Minibinder design against a bacterial SAM-dependent methyltransferase

The binder covered a patch of the target where several β-strands met their neighbouring loops, a surface that mixed small and branched hydrophobic side chains with prolines, serines and charged residues. The target was a bacterial SAM-dependent methyltransferase, and the binder was a helical minibinder of 65 residues. Every structure and binding outcome here was predicted by computer, and none was measured.

Target sequence: MTWFTSGGEYAAHRPTYPAEIVDVLRAAAPDGEAAVDIGCGTGQLTVLLAQEFEQVIGLDPSEDQIANATAAAKVAYRVSSAEALDVPDASASLITVAQAAHWFDLAAFYREVRRIAVPGAALALITYGVVELDDDLSERFDVFYRDEIGPYWPAERRHVDNRYADLDFPFEPIDAPAVTIERSWTLQQFAGYLGTWSAARRAREAGQGRILEQIADDLAPMWGDGRRTVRWPVTILLGRV

Starting binder: DDDDDGLPPTDHWWKMNSLKNQIKQLEAKAERDGGFTDEELEEYRRLQREYQRAKDKYEAALARQ

Here is the predicted structure of the unmutated complex.
Amino acid sequence: MTWFTSGGEYAAHRPTYPAEIVDVLRAAAPDGEAAVDIGCGTGQLTVLLAQEFEQVIGLDPSEDQIANATAAAKVAYRVSSAEALDVPDASASLITVAQAAHWFDLAAFYREVRRIAVPGAALALITYGVVELDDDLSERFDVFYRDEIGPYWPAERRHVDNRYADLDFPFEPIDAPAVTIERSWTLQQFAGYLGTWSAARRAREAGQGRILEQIADDLAPMWGDGRRTVRWPVTILLGRV
Amino acid sequence: DDDDDGLPPTDHWWKMNSLKNQIKQLEAKAERDGGFTDEELEEYRRLQREYQRAKDKYEAALARQ
């Protein structure tokens, strides 16, 4: 009954993109001048992009996210929707969307992408999929994901589950190398991560929070007191604008 | 004097970058077409003036830092 915490630990339990993702994104761009990170949240990817781009703008519709965004040299933040980007015409060499594209009005978003892109710019729609555990844990976790917590995911989750296979992406594709997020976590850390899911919130609101305690209890004998590898495959839908 | 509008250097940098890229696009089109039309030449000169204006504002904003 002590598996979950609330409040300010949300950011501490979310996986973060490995720095090598920026190498993939930079290689796709025609130059390293300007990047725009759309749906940037508090700027985790935004700050990484500044390692390889001379100027980066992070955009998010949430004033609260922007107010709490990580300050960094070469990074500016603006409150902006994906469908009306506060970025000048023909200014971006790279446009990224991490974790957010499946929520957008894509037709309006793609019109704005074409407006702000330089010739030959790259667009990257990025998400990470369902967490993967070692073989001894995966049978129980797959039942939890599919059958127990599954009903509490919104329909848009299907785009993440199928690695954006069904998402409309009307750009010439660019091959991207595989990227994986890995963590070495205790069960407490993993349970904390599960507690951050929107599906977890919906389950608790429906009076079904016990399924979150039950999955942690069921994994405990196999997980033990140590750390286990937790992996997220990263989907990068990469195209030439 | 009119070049210092109080905006941060980054605002002017993004305007300069946008104008630079629009100028490059017109130049590439003129190269493909064998020259500018009269309307394109007027637009080209307008973009060059706006670029210089944005550059002056950028330099003024840097000098304030």

In the starting model, the binder met the target through its first helix. Binder Asp11 formed a salt bridge with target Arg78, and binder Trp13 rested against target Ala34 and Gln55. Binder Trp14 lay across target Ala34, Val36, Gln55, Val56, Ile57, Val87, Pro88 and Ser91. Further along, binder Asn17, Ser18 and Asn21 hydrogen-bonded to the backbone of target Ser91, Asp89 and Ala90, respectively, and binder Gln25 leaned on target Pro119. Each round made one or more swaps in the baseline, meaning the best design up to that point, and was judged against it.

Round 1. When D11E+S18M+N21M was introduced, the prediction was looser binding. In the baseline, binder Asp11 had paired with target Arg78, while Ser18 and Asn21 had bonded to the target's loop backbone and lain against its Pro88, Ala90 and Val118. The variant could not be placed reliably, so its contacts were unknown. Glutamate keeps the charge of aspartate, but methionine is a poor substitute for a polar hydrogen-bonding group. Loss of the backbone bonds was therefore a plausible cause, although the three swaps could not be separated.

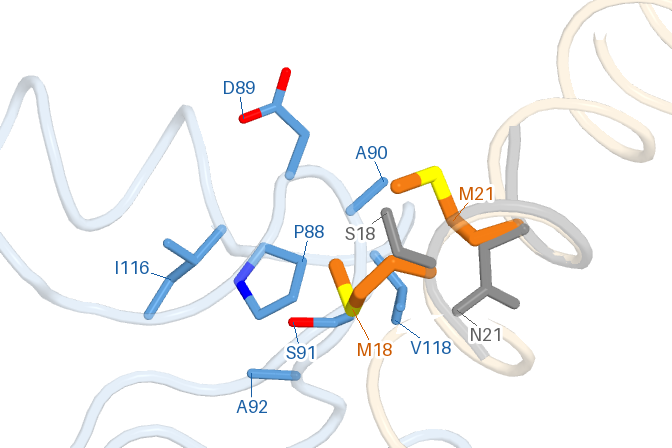
S18M and N21M laid onto the earlier pose near target Pro88, Asp89, Ala90 and Val118, with old side chains in gray, new ones in orange and target residues in blue. In every panel, a dashed line is a polar contact in that particular model; a bond that most other predictions lack is treated as absent in the text.

Round 2. The S18K+N21L+Q22E variant showed much poorer predicted binding. It replaced the same two hydrogen-bonding residues along with binder Gln22, which had only grazed target Asp89 and Ala90. No dependable model of the complex emerged. Lysine is far longer than serine, leucine has no polar side-chain group, and the new glutamate would have been near the acidic Asp89. Any of these might have contributed.

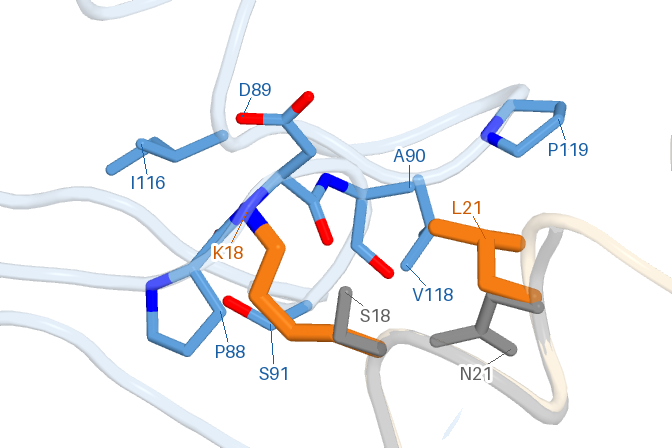
N21L and S18K laid onto the earlier pose beside target Pro88, Asp89, Ala90 and Val118.

Round 3. Under D1S+Q25M+T37S, the modelled interface became much stronger, and this variant became the baseline. Binder positions 1 and 37 were in loops and had no lasting contact with the target before or after. Met25 rested on target Pro119, as Gln25 had. A nonpolar thioether should suit a proline ring better than an amide does, which made Q25M the most obvious candidate. It was not tested alone, however, and the unchanged contact pattern did not account for the size of the gain.

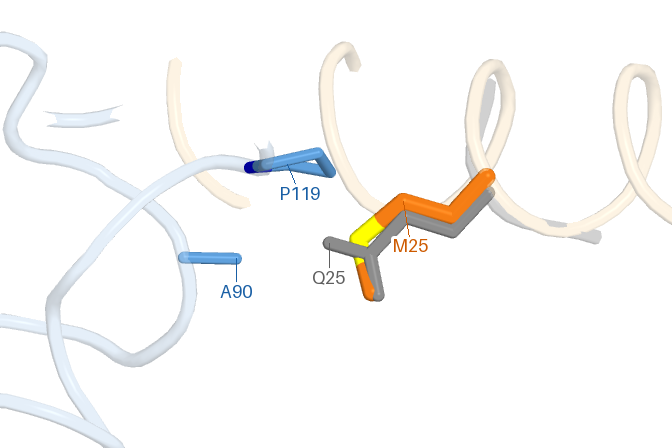
Q25M beside target Ala90 and Pro119.

Round 4. The M25F variant was expected to bind less tightly than the baseline. Binder Met25 had lain against target Pro119, whereas Phe25 only brushed it. Aromatic rings often stack well on proline, but here the rigid ring seemed unable to settle where the flexible chain had. Met25 stayed.

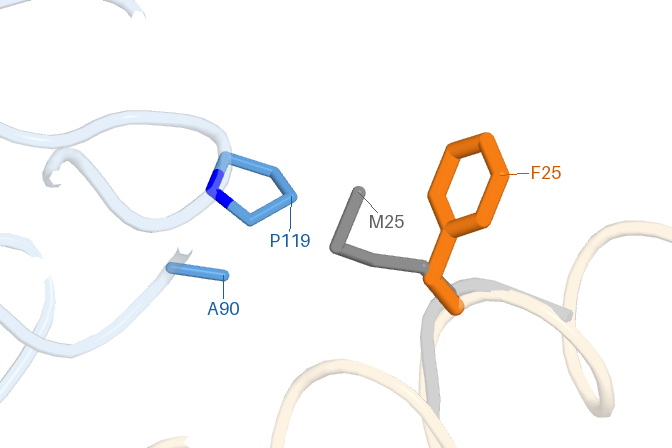
M25F near target Ala90 and Pro119.

Round 5. Checked in silico, W14I looked like a major downgrade. Binder Trp14 had spanned both the target's strands and the adjoining loop. Ile14 kept contact with target Ile57 and Pro88 but lost Ala34, Val36, Gln55, Val56, Val87 and Ser91. Both side chains are hydrophobic, so the likely difference was that this patch needed the breadth of an indole ring to cover it.

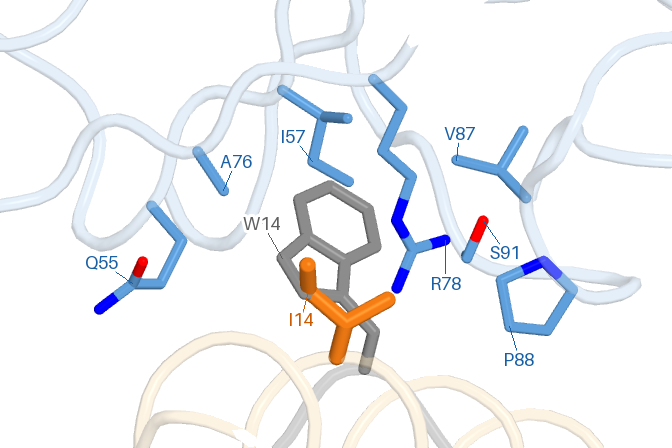
W14I among target Gln55, Ile57, Val87, Pro88 and Ser91.

Round 6. Introducing K20E gave far looser predicted binding. In the baseline, binder Lys20 had formed a salt bridge with target Glu33. The variant's position on the target was uncertain, so no new contacts could be read. Reversing the charge probably replaced an attraction with a repulsion between carboxylates.

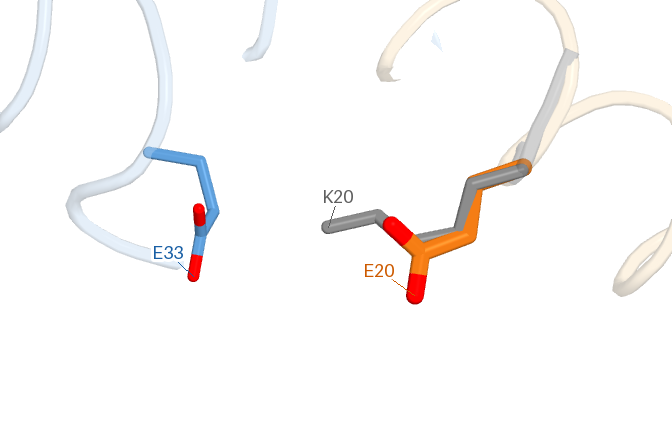
K20E laid onto the earlier pose next to target Glu33.

Round 7. The M25L variant showed poorer computed binding. Leu25 still sat against target Pro119, as binder Met25 had, so the contacts did not explain the drop. Taken with round 4, this suggested that hydrophobicity alone was not enough, and that methionine's unbranched chain fitted the spot better than a branched or aromatic one.

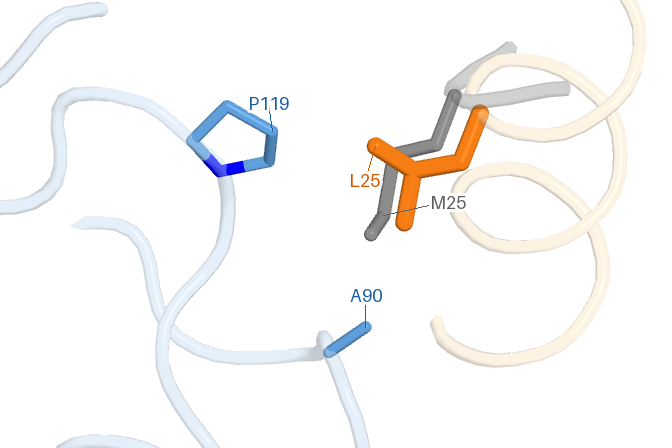
M25L beside target Ala90 and Pro119.

Round 8. Under K15L+S18F+N21Q, the predicted interface became much weaker. Binder Lys15 had made only glancing contact with target Pro88, while Ser18 and Asn21 had held the backbone of target Asp89 and Ala90. The variant yielded no trustworthy placement. Phenylalanine brings bulk without a hydroxyl, and glutamine carries the asparagine amide one carbon further out, so either could have upset a close fit to the loop. No single swap could be blamed.

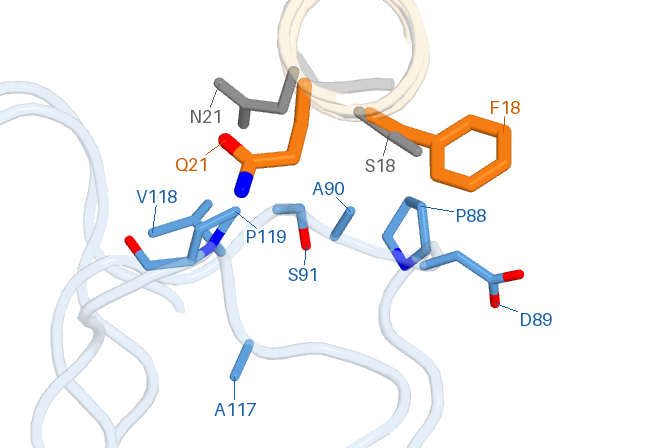
S18F and N21Q laid onto the earlier pose along target Pro88, Asp89, Ala90, Ser91 and Val118.

Round 9. The N17R variant was predicted to bind more tightly than the baseline, and took its place. Binder Asn17 had offered only a hydrogen bond to the backbone of target Ser91. Arg17 kept that bond, added one to Ser93, formed salt bridges with Asp31 and Glu33, and lay against Glu33, Ala34 and Ser91. Arginine's reach and charged guanidinium group appeared well matched to this acidic loop. Elsewhere, binder Asn21 lost its contact with target Val118, which did not cancel the gain.

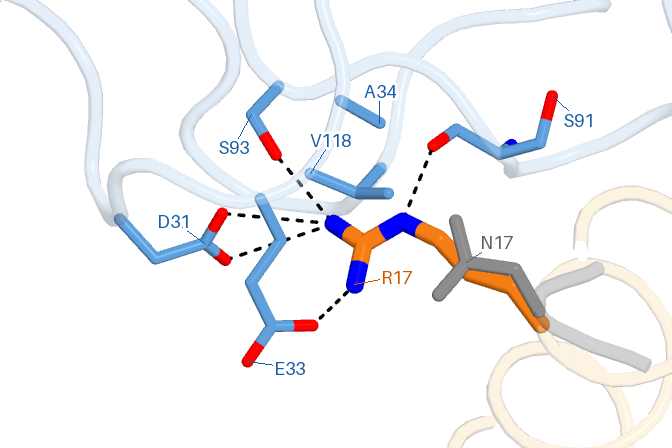
N17R with target Asp31, Glu33, Ala34, Ser91 and Ser93.

Round 10. Checked in silico, K15A looked like a wash. Binder Lys15 and its replacement both just skimmed target Pro88, so the lysine's length and charge apparently added little to the interface. The baseline kept Lys15.

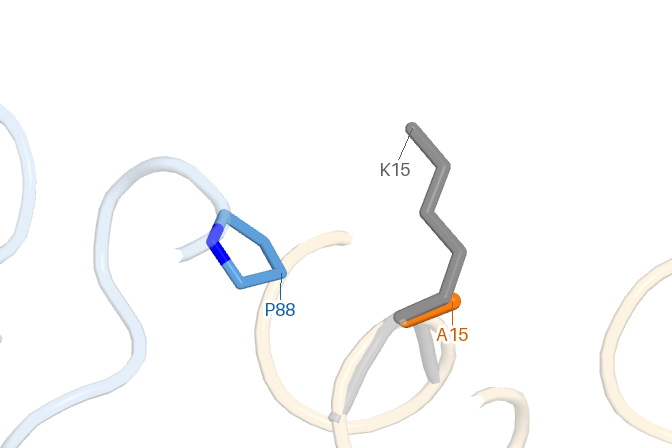
K15A near target Pro88.

Round 11. With N21R introduced, the model pointed to far looser binding. Binder Asn21 had rested on target Ala90 and hydrogen-bonded to its backbone. Arg21 gave up both interactions, instead touching target Val118 and forming salt bridges with Asp31 and Glu33. Those acids already had a partner in binder Arg17, so the new pairings may have added little, while the close fit to Ala90 was lost.

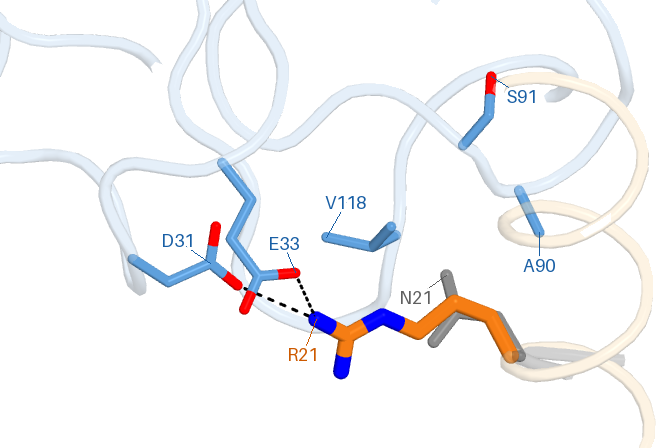
N21R among target Asp31, Glu33, Ala90, Ser91 and Val118.

Round 12. The R17E variant showed much poorer predicted binding. The swap removed the binder arginine that had linked target Asp31, Glu33, Ser91 and Ser93, and the complex could no longer be modelled with confidence. At this position, positive arginine had now ranked above neutral asparagine and negative glutamate had fared badly, as would be expected opposite an acidic loop.

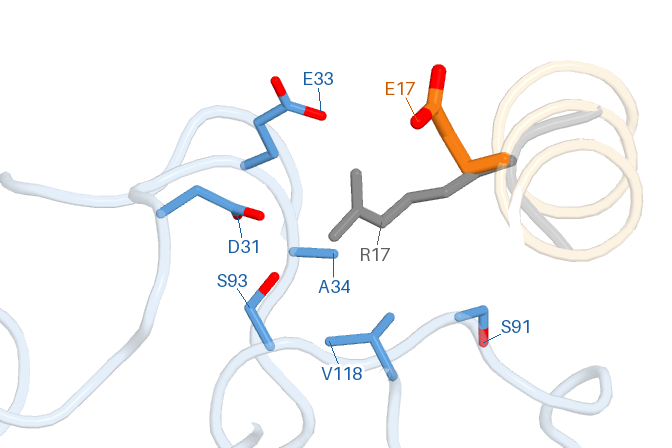
R17E laid onto the earlier pose facing target Asp31, Glu33, Ser91 and Ser93.

Round 13. Under K15A+E59K+Q65E, the computed interface became neither stronger nor weaker. Binder position 15 lost its faint contact with target Pro88. Position 59, in the second helix, and position 65, at the end of the chain, made no persistent contact before or after, which probably explained why their changes of charge were tolerated. None of the swaps was kept.

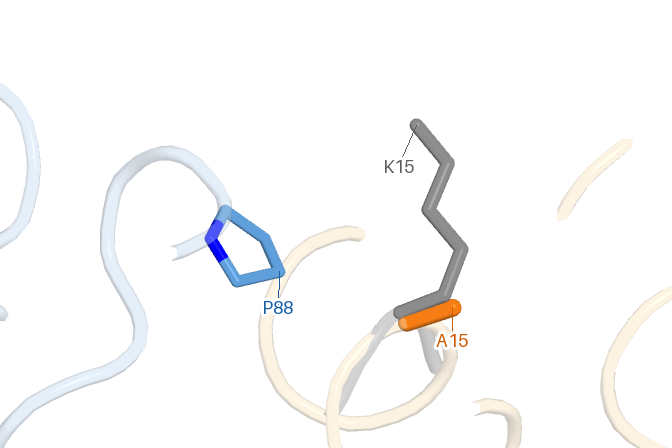
K15A with target Pro88.

Round 14. The N21K variant was expected to bind far less tightly than the baseline. It removed the amide that had tied binder Asn21 to the backbone of target Ala90, and no reliable bound arrangement was found. Together with round 11, this suggested that the position needed a short polar group close to the loop, which a long basic side chain could not supply.

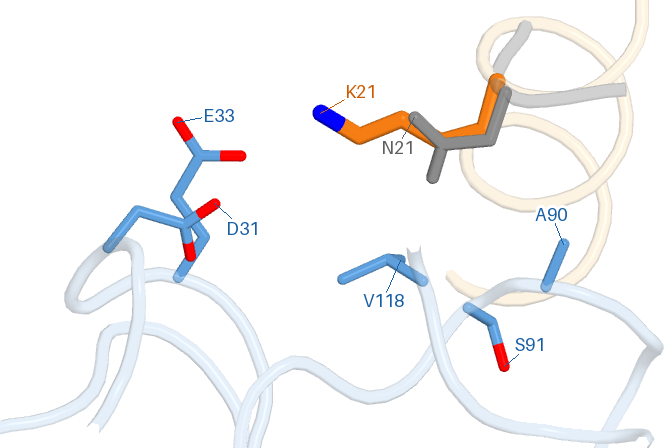
N21K near target Asp31, Glu33, Ala90 and Ser91.

Round 15. Checked in silico, D11T+Q22R+D56A looked about even with the baseline, and was not adopted. Binder Thr11 only grazed target Arg78, where Asp11 had formed a salt bridge. Arg22, like Gln22, lightly brushed target Asp89 and Ala90, and binder position 56 had no regular contact in either form. The salt bridge thus seemed dispensable, although the other swaps might have offset its loss.

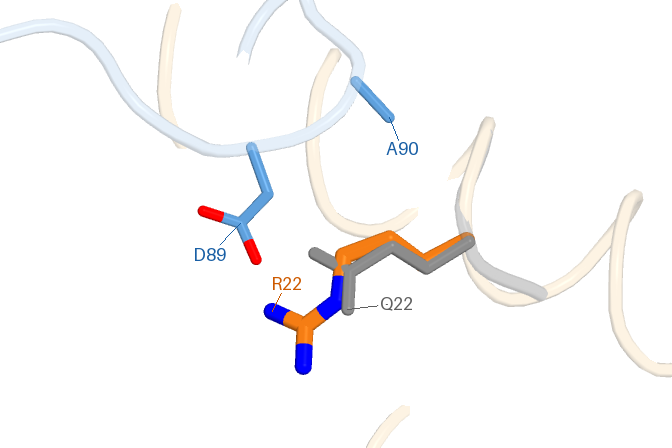
Q22R near target Asp89 and Ala90.

The best design overall was the one from round 9, carrying D1S+N17R+Q25M+T37S relative to the start. It was predicted to bind far better than the starting design, and its interface was modelled with confidence.

Final binder: SDDDDGLPPTDHWWKMRSLKNQIKMLEAKAERDGGFSDEELEEYRRLQREYQRAKDKYEAALARQ

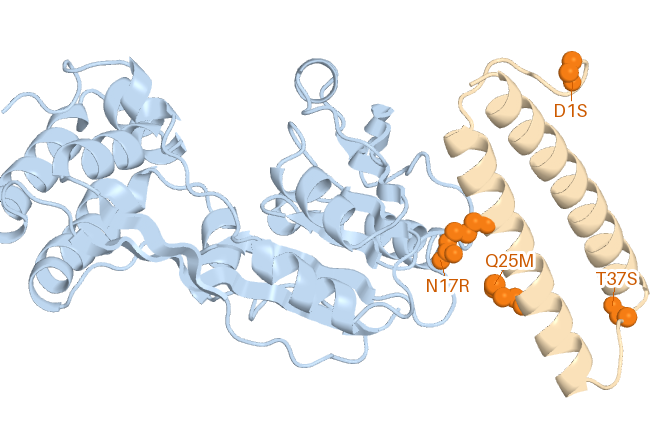
The whole final complex, with the target in pale blue, the binder in pale orange and the side chains that differ from the start as orange spheres.

For this target, the predictions favored a helix with a broad aromatic anchor, binder Trp14, on the hydrophobic patch around target Val36, Ile57 and Pro88. Binder Trp13 lay alongside it but was never varied. Opposite the target's Asp31 and Glu33 they favored positive charge, with arginine at binder position 17 and lysine over glutamate at 20, although the Lys20 salt bridge was not among the final model's main contacts. Along the backbone of target Asp89 and Ala90 they favored short hydrogen-bonding side chains, namely binder Asn21 and probably Ser18, which was only ever changed together with position 21. Against target Pro119, methionine at binder position 25 did better than leucine or phenylalanine. Position 15 was tolerant, as 11, 22 and the sampled second-helix positions appeared to be. The predictions argued against shrinking the anchor at 14, placing acids at 17 or 20, and trading the backbone hydrogen bond at 21 for a long basic side chain, even one that made new salt bridges.